Nanobody substitutions against a Parvularcula BlaI/MecI/CopY family regulator

The target is a BlaI/MecI/CopY family transcriptional regulator from Parvularcula.

Target sequence: MQSDPSETELRLLKVLWPEGRLSAREIHDAAAVDTGWSFSTTRKTLERMEAKGLIAAEPLHGIKTFVPLRSKLDVVGGLVTRFARNVLDLDGPLPAAAFTGSRLLDEGEAEELEQLLRDLSEGEGDA

Starting nanobody, numbered sequentially like the target: DVQLQESGGGSVQAGGSLTLSCTASGLAVIWVTMGWYRQAPGKERELIATISFRGEIYYKDSVQGRFIITRDNTGDNTKSTVTLQMNRLKPEDTAVYYCNTYSILTSEYTWGQGTRVTVSS

The two are predicted to dock like this:
Amino acid sequence: MQSDPSETELRLLKVLWPEGRLSAREIHDAAAVDTGWSFSTTRKTLERMEAKGLIAAEPLHGIKTFVPLRSKLDVVGGLVTRFARNVLDLDGPLPAAAFTGSRLLDEGEAEELEQLLRDLSEGEGDA
Amino acid sequence: DVQLQESGGGSVQAGGSLTLSCTASGLAVIWVTMGWYRQAPGKERELIATISFRGEIYYKDSVQGRFIITRDNTGDNTKSTVTLQMNRLKPEDTAVYYCNTYSILTSEYTWGQGTRVTVSS
């Protein structure tokens, strides 16, 4: 998938979504505990994410910062829908139980995701 | 799969206003995020504004407060139109403006042909 985040890119999105806007250094510092990456690797990953339309770069007081362009729900909803369709050959949405225990989605977000997945399945059927 | 029709470009003096319009047609167009990019001569294409199928809006900081993106779905959900109202235009807003769509269903982009906007001093 050309526009889907890689596992690495998703890790950086998970850092960015709670904060809304961070510099490359801030993203790197938050992610480096788990990755061990050099700063150069983080910058290259951010460039790929920008090219994919996952984030936008914005200057703030002379420092380049990044904001997410796609919400957590839209990214996760798209990934789950395409996985169910293209990998599992499912005709319908994954059940809500599949998201139980997520550390990424709180209860309200899981409910919104479930509704989004249902809507996408119904819109697909109308087509 | 998605087809785009852009309109609304032209020339205006600094301080003026223009409205760009882009209509997406095709299957499942209500599930796309729509947006506007621009490209000035000799510069890279830059994102200006987006509006998701759920109504979530992003503006580039340099246009925040001057540009307004809105969206309307019609035709029994077979058409989606995005409008970019550009106010208080500056010469640096001169560019070719491109509409695009991003499909959550396919993870792919579709691009418009571009429409020229010229802002004179």

All structures and binding outcomes here are computed predictions, with nothing measured in an assay.

The first design makes p.Ile104Leu in the binder's CDR3, where Ile104 rests against target Asp74, Gly78 and Leu120 and has a backbone hydrogen bond to Arg82. With this substitution, predicted association deteriorates sharply, so the starting nanobody remains the current lead. No reliable bound arrangement emerges to explain why, though the site may need isoleucine's particular branching.

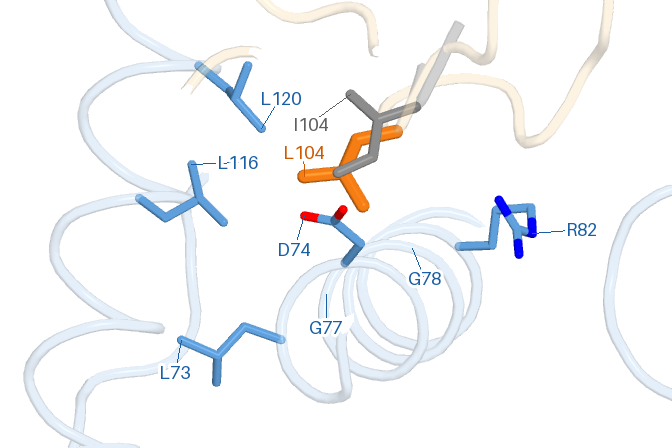
Close-up of p.Ile104Leu near target Asp74, Arg82 and Leu120, with the old side chain gray, the new one orange and target residues blue. These views use one predicted model apiece and draw its polar contacts as dashes; some don't hold up in repeat predictions, and the text doesn't count them.

Next is p.Leu27Arg in CDR1, where the leucine has no stable contact. The substitution is predicted to help binding, and this design becomes the current lead. Arg27 forms a salt bridge with target Glu124, hydrogen-bonds to the Leu120 backbone and lies against Gly123. The binder shifts, bringing its Ala28 onto target Asp119 and Leu120. Reaching this acidic helix probably outweighs having target Arg85 nearby.

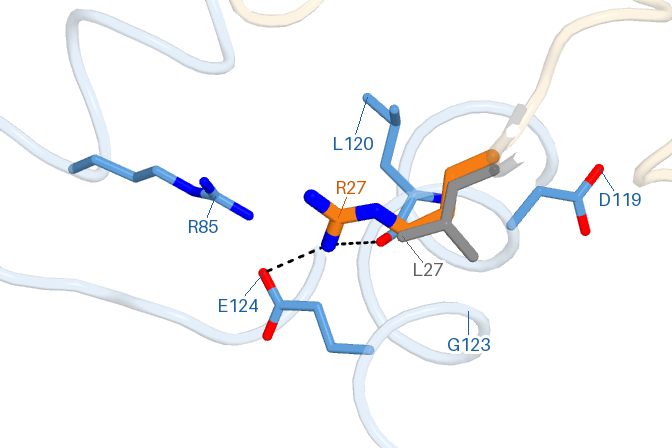
p.Leu27Arg with target Arg85, Leu120 and Glu124, the old binder overlaid on the new pose.

In p.Arg27Leu + p.Ile30Arg, the outgoing residues are that salt-bridging arginine and an isoleucine that grazes target Asp119. This design is predicted to bind more loosely than the current lead. Neither new residue finds a lasting partner, which suggests that a positive charge in CDR1 is useful only where it can reach one.

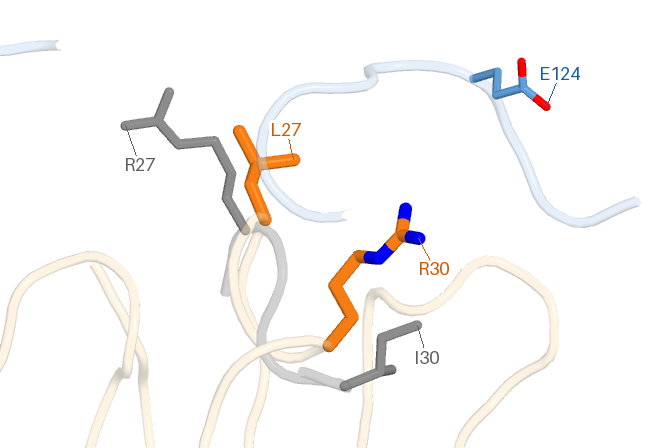
p.Arg27Leu + p.Ile30Arg with target Glu124, the old binder overlaid on the new pose.

The substitution p.Ser107Gly removes a CDR3 side chain. Ser107 hydrogen-bonds to target Asp4 and Arg82, and through its backbone to Ser3. The variant is modelled as a far worse binder than the current lead. Gly107 keeps only backbone bonding to target Ser3. The lost side-chain contacts may contribute, and glycine may also leave the loop too flexible.

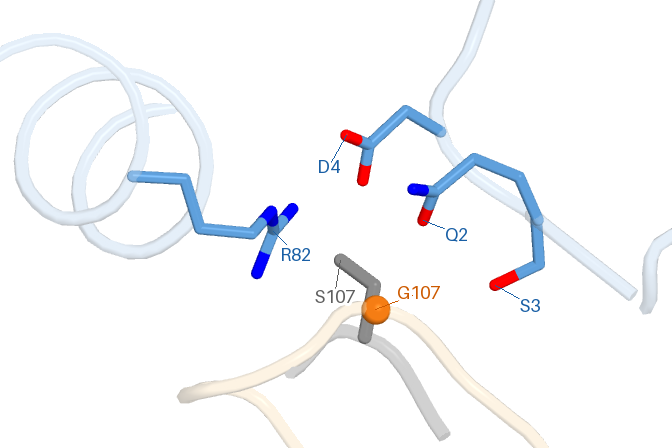
p.Ser107Gly with target Ser3, Asp4 and Arg82.

The design p.Ala28Asp + p.Tyr102Ile changes two loops. Ala28 sits against target Asp119 and Leu120, while Tyr102 leans on and hydrogen-bonds to target Arg70 and Asp74. With this pair, computed association deteriorates. Both replacements make only glancing contact, and binder Arg27 loses its salt bridge as the pose moves. Aspartate beside an acidic helix is a plausible cause, but the two effects cannot be separated.

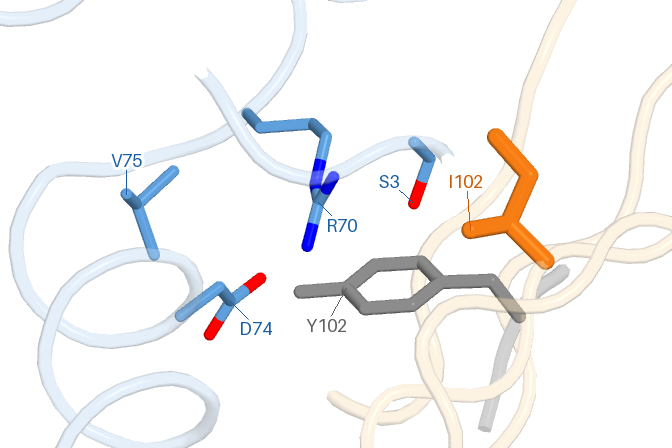
p.Tyr102Ile with target Ser3, Arg70 and Asp74.

In CDR2, p.Thr50Arg replaces a threonine that just brushes target Leu69. The change is predicted to hurt binding badly. Arg50 does lie against target Leu69 and hydrogen-bond to its backbone, but the binder moves, parting its Arg27 from target Leu120 and its Ala28 from target Asp119. Accommodating the long side chain seems to cost more elsewhere than it gains locally.

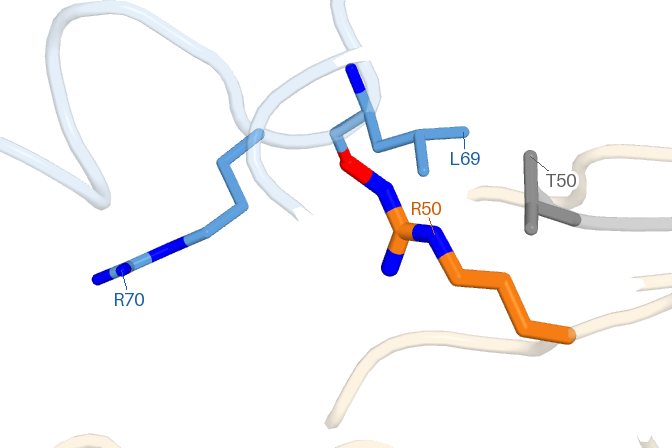
p.Thr50Arg with target Leu69 and Arg70.

Next, p.Trp31Leu replaces a CDR1 ring that spans target Leu73, Glu112, Gln115 and Leu116 and hydrogen-bonds to Asp119. The design is expected to bind more loosely than the current lead. Leu31 reaches only target Asp119 and Leu120, and the shifted binder loses its Arg27 salt bridge. Leucine probably lacks the breadth, and the hydrogen-bond donor, to hold this surface.

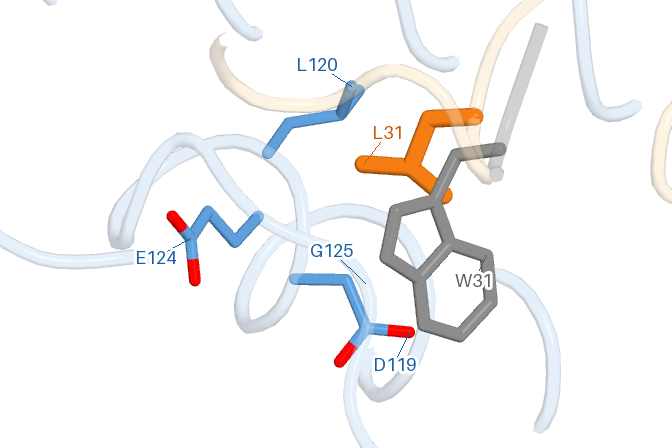
p.Trp31Leu with target Asp119 and Leu120, the old binder overlaid on the new pose.

The pair p.Trp31Leu + p.Phe53Pro removes that tryptophan along with a CDR2 phenylalanine touching target Ser71, Leu73 and Glu112. This variant is predicted to be a worse binder than the current lead. Leu31 meets only target Leu120, and Pro53 has no persistent contact. Losing both rings likely leaves the patch around target Leu73 poorly covered.

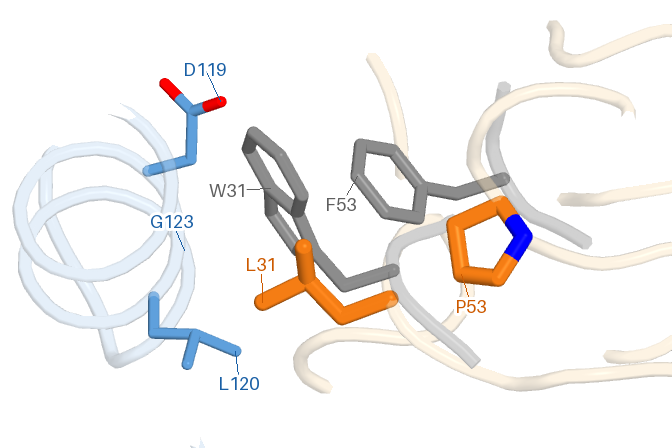
p.Trp31Leu + p.Phe53Pro with target Asp119, Leu120 and Gly123, the old binder overlaid on the new pose.

In p.Thr33Lys + p.Ser107Ala, the outgoing CDR1 threonine skims target Leu69, Arg70, Ser71 and Asp74, while the serine bonds to target Ser3, Asp4 and Arg82. With both changed, predicted association deteriorates severely. There is no dependable pose to inspect. Crowding by lysine and loss of the serine hydroxyl are both possible causes.

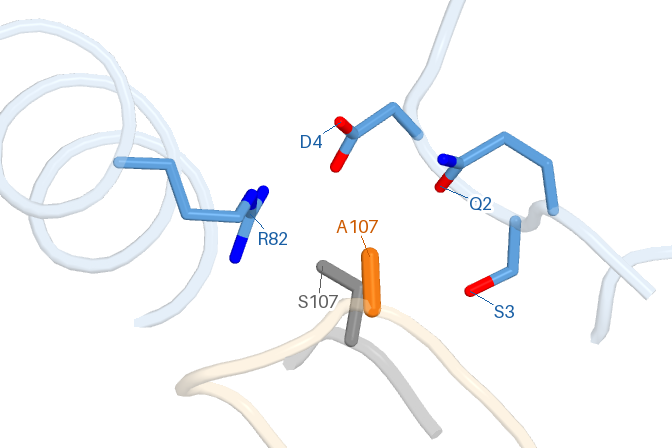
p.Ser107Ala with target Ser3, Asp4 and Arg82.

The substitution p.Ser107Tyr puts a large ring where serine meets the target's N-terminus and Arg82. It is predicted to hurt binding. Tyr107 contacts target Gln2, Ser3 and Arg82 and hydrogen-bonds to Asp4, yet the pose shifts and binder Arg27 loses its salt bridge. The ring may fit only by displacing the rest of the binder.

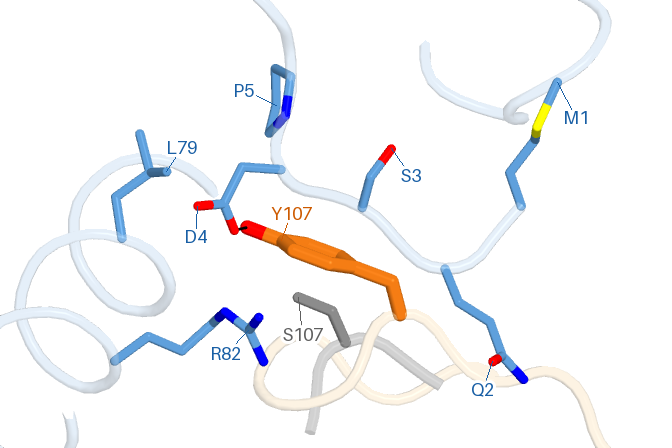
p.Ser107Tyr with target Gln2, Ser3, Asp4 and Arg82.

The design p.Arg27Leu + p.Tyr58Gly replaces the arginine paired with target Glu124 and a CDR2 tyrosine lying across target Ala56, Glu58, Val67 and Leu69. It is computed to bind far more loosely than the current lead, and no trustworthy complex is found. Stripping contacts from two separate patches probably leaves too little to orient the binder.

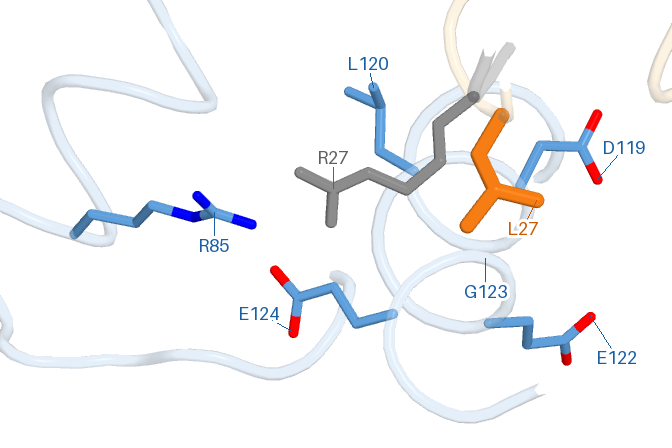
p.Arg27Leu with target Arg85, Leu120 and Glu124, the variant overlaid on the earlier pose.

Back in CDR1, p.Ile30Tyr + p.Trp31Ile changes the isoleucine skimming target Asp119 and the tryptophan spanning target Leu73 and Leu116. The variant is predicted to be a far worse binder than the current lead. Tyr30 touches target Gly123 and Ile31 touches target Leu120, in a shifted pose without the binder's Arg27 salt bridge. A ring next door apparently cannot stand in for tryptophan.

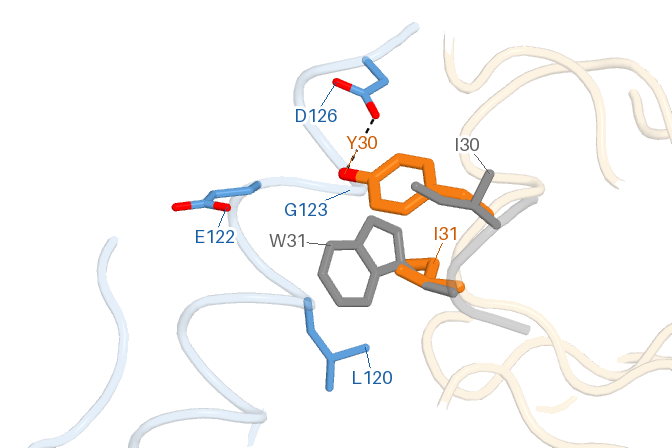
p.Ile30Tyr + p.Trp31Ile with target Leu120 and Gly123, the old binder overlaid on the new pose.

Next is p.Ile104Arg. In the current lead, Ile104 nestles against target Leu116 and Leu120, with its backbone bonded to Arg82. With arginine there, modelled association deteriorates. The binder adopts a different pose, with Arg104 against target Pro18 and Glu109. A long, charged side chain presumably does not suit the original leucine patch.

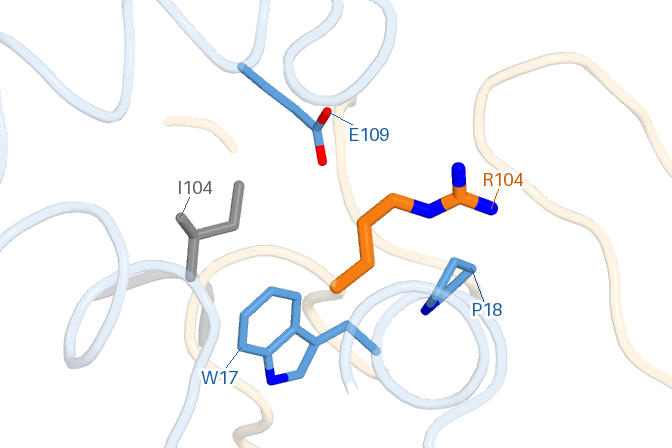
p.Ile104Arg with target Pro18 and Glu109, the old binder overlaid on the new pose.

The pair p.Tyr102Phe + p.Ser107Pro removes the hydroxyls from a tyrosine bonded to target Arg70 and Asp74 and a serine bonded to target Asp4 and Arg82. It seems not to matter for predicted binding and is not carried forward. Both new residues still touch those partners, and Pro107 keeps backbone bonding to target Ser3. Shape and loop restraint may therefore count for more here than the hydroxyls.

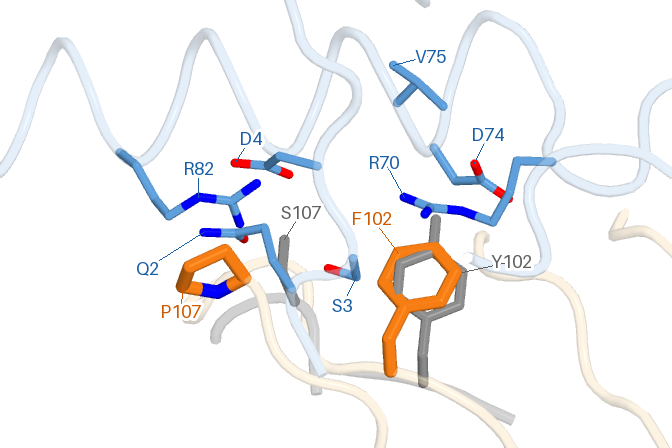
p.Tyr102Phe + p.Ser107Pro with target Ser3, Asp4, Arg70, Asp74 and Arg82.

In CDR2, p.Arg54Lys + p.Tyr59Val replaces an arginine salt-bridged to target Glu112 and a tyrosine in marginal contact with target Glu58. This design is predicted to bind about as well as the current lead, which stays unchanged. Lys54 preserves the salt bridge, while Val59 has no regular partner. Either positive side chain appears adequate at position 54.

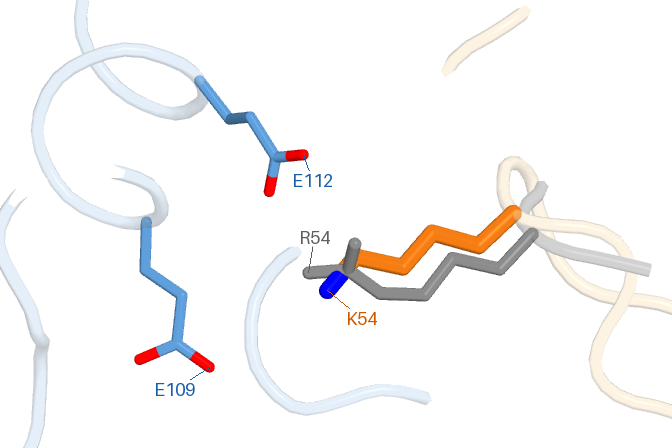
p.Arg54Lys with target Glu109 and Glu112.

The design p.Tyr58Ile + p.Tyr102Ala replaces one tyrosine covering target Ala56, Glu58, Val67 and Leu69 and another bonded to target Arg70 and Asp74. It is predicted to be a better binder and becomes the current lead, retaining Arg27. Ile58 touches only target Val67, and Ala102 only target Arg70. Elsewhere, binder Leu47 moves from target Leu69 to Glu58, and binder Asp61 no longer sits close to that glutamate's negative charge. Relief of repulsion or crowding could explain the gain, but neither substitution can be credited alone.

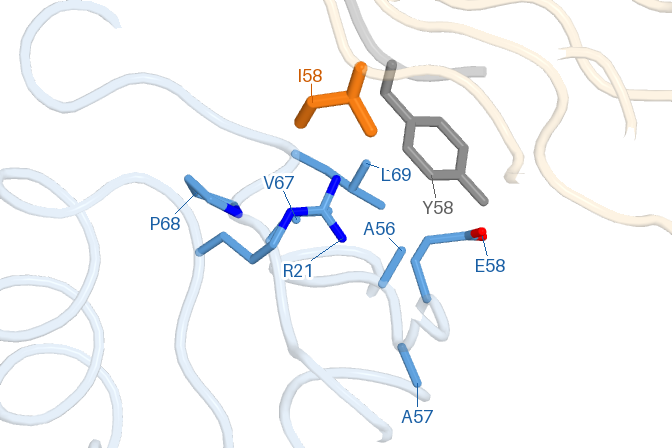
p.Tyr58Ile with target Ala56, Glu58, Val67 and Leu69.

On that background, p.Ile104His + p.Leu105Tyr changes two CDR3 residues that touch target Leu120 and make backbone hydrogen bonds to Arg82. With these substitutions, predicted association deteriorates sharply. His104 contacts target Asp74 instead of Leu116 and Leu120. Tyr105 reaches target Thr81, Leu117 and Leu120 but loses its backbone bond. The patch seems to prefer aliphatic side chains, though each substitution's share is unknown.

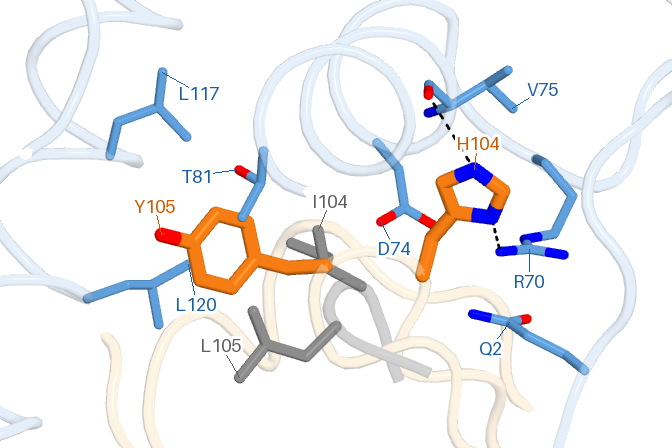
p.Ile104His + p.Leu105Tyr with target Asp74, Thr81, Leu117 and Leu120.

In p.Ile57Thr + p.Tyr109His, the outgoing CDR2 isoleucine has no stable contact, while the CDR3 tyrosine rests on target Gly53 and hydrogen-bonds to its backbone. This design is predicted to bind more tightly and becomes the current lead. His109 keeps the same interactions, and Thr57 remains unengaged. Binder Thr33, Phe53 and Tyr59 gain contacts with target Leu69, Glu112 and Arg21 respectively, while binder Ser107 loses some hydrogen bonding. The local contacts do not explain the improvement, which may reflect a subtle resettling.

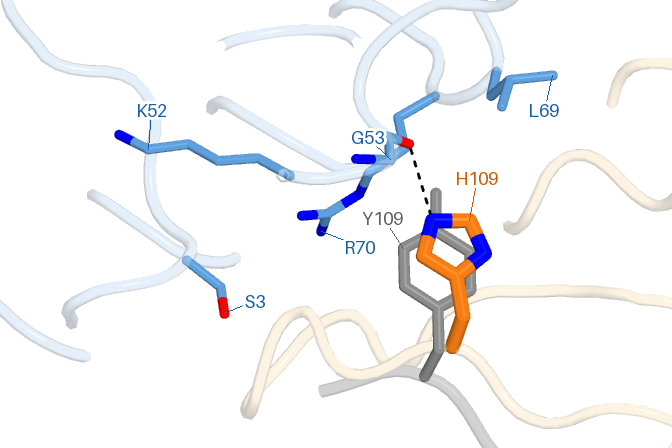
p.Tyr109His with target Lys52, Gly53 and Arg70.

The best design overall is p.Leu27Arg + p.Ile57Thr + p.Tyr58Ile + p.Tyr102Ala + p.Tyr109His. It is predicted to bind far better than the starting nanobody, with a confidently modelled interface.

Final sequence: DVQLQESGGGSVQAGGSLTLSCTASGRAVIWVTMGWYRQAPGKERELIATISFRGETIYKDSVQGRFIITRDNTGDNTKSTVTLQMNRLKPEDTAVYYCNTASILTSEHTWGQGTRVTVSS

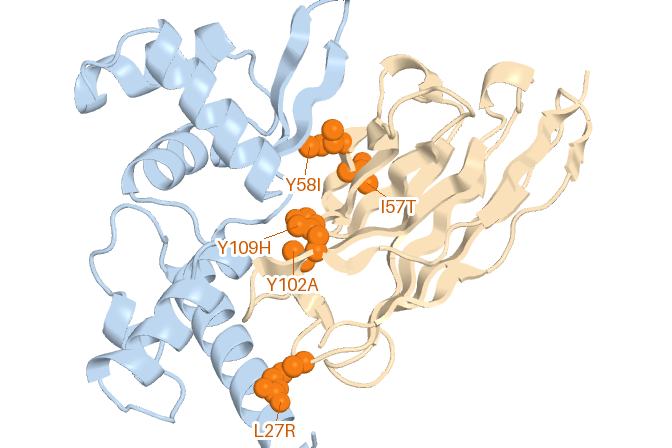
The whole final complex, with the target pale blue, the binder pale orange and side chains that differ from the start as orange spheres.

The predictions favor a binder that grips the target's acidic C-terminal helix with both charge and hydrophobic shape. That means arginine at binder position 27 for target Glu124, and arginine or lysine at 54 for target Glu112. Binder Trp31 and Phe53 cover the surface around target Leu73, while the binder's small Ala28 and aliphatic Ile104 and Leu105 gather around target Leu120. Elsewhere on the binder, the predictions favor Ile58 together with Ala102, and Thr57 together with His109. Position 107 suits serine, with proline tolerated alongside Phe102.

The changes to avoid in the binder are leucine or arginine at 104, glycine or tyrosine at 107, arginine at 50, and a smaller aliphatic residue in place of Trp31. Several designs with weaker predicted binding gain local contacts while disturbing CDR1, so judge a new contact by whether binder Arg27, Ala28 and Trp31 stay seated on the target helix.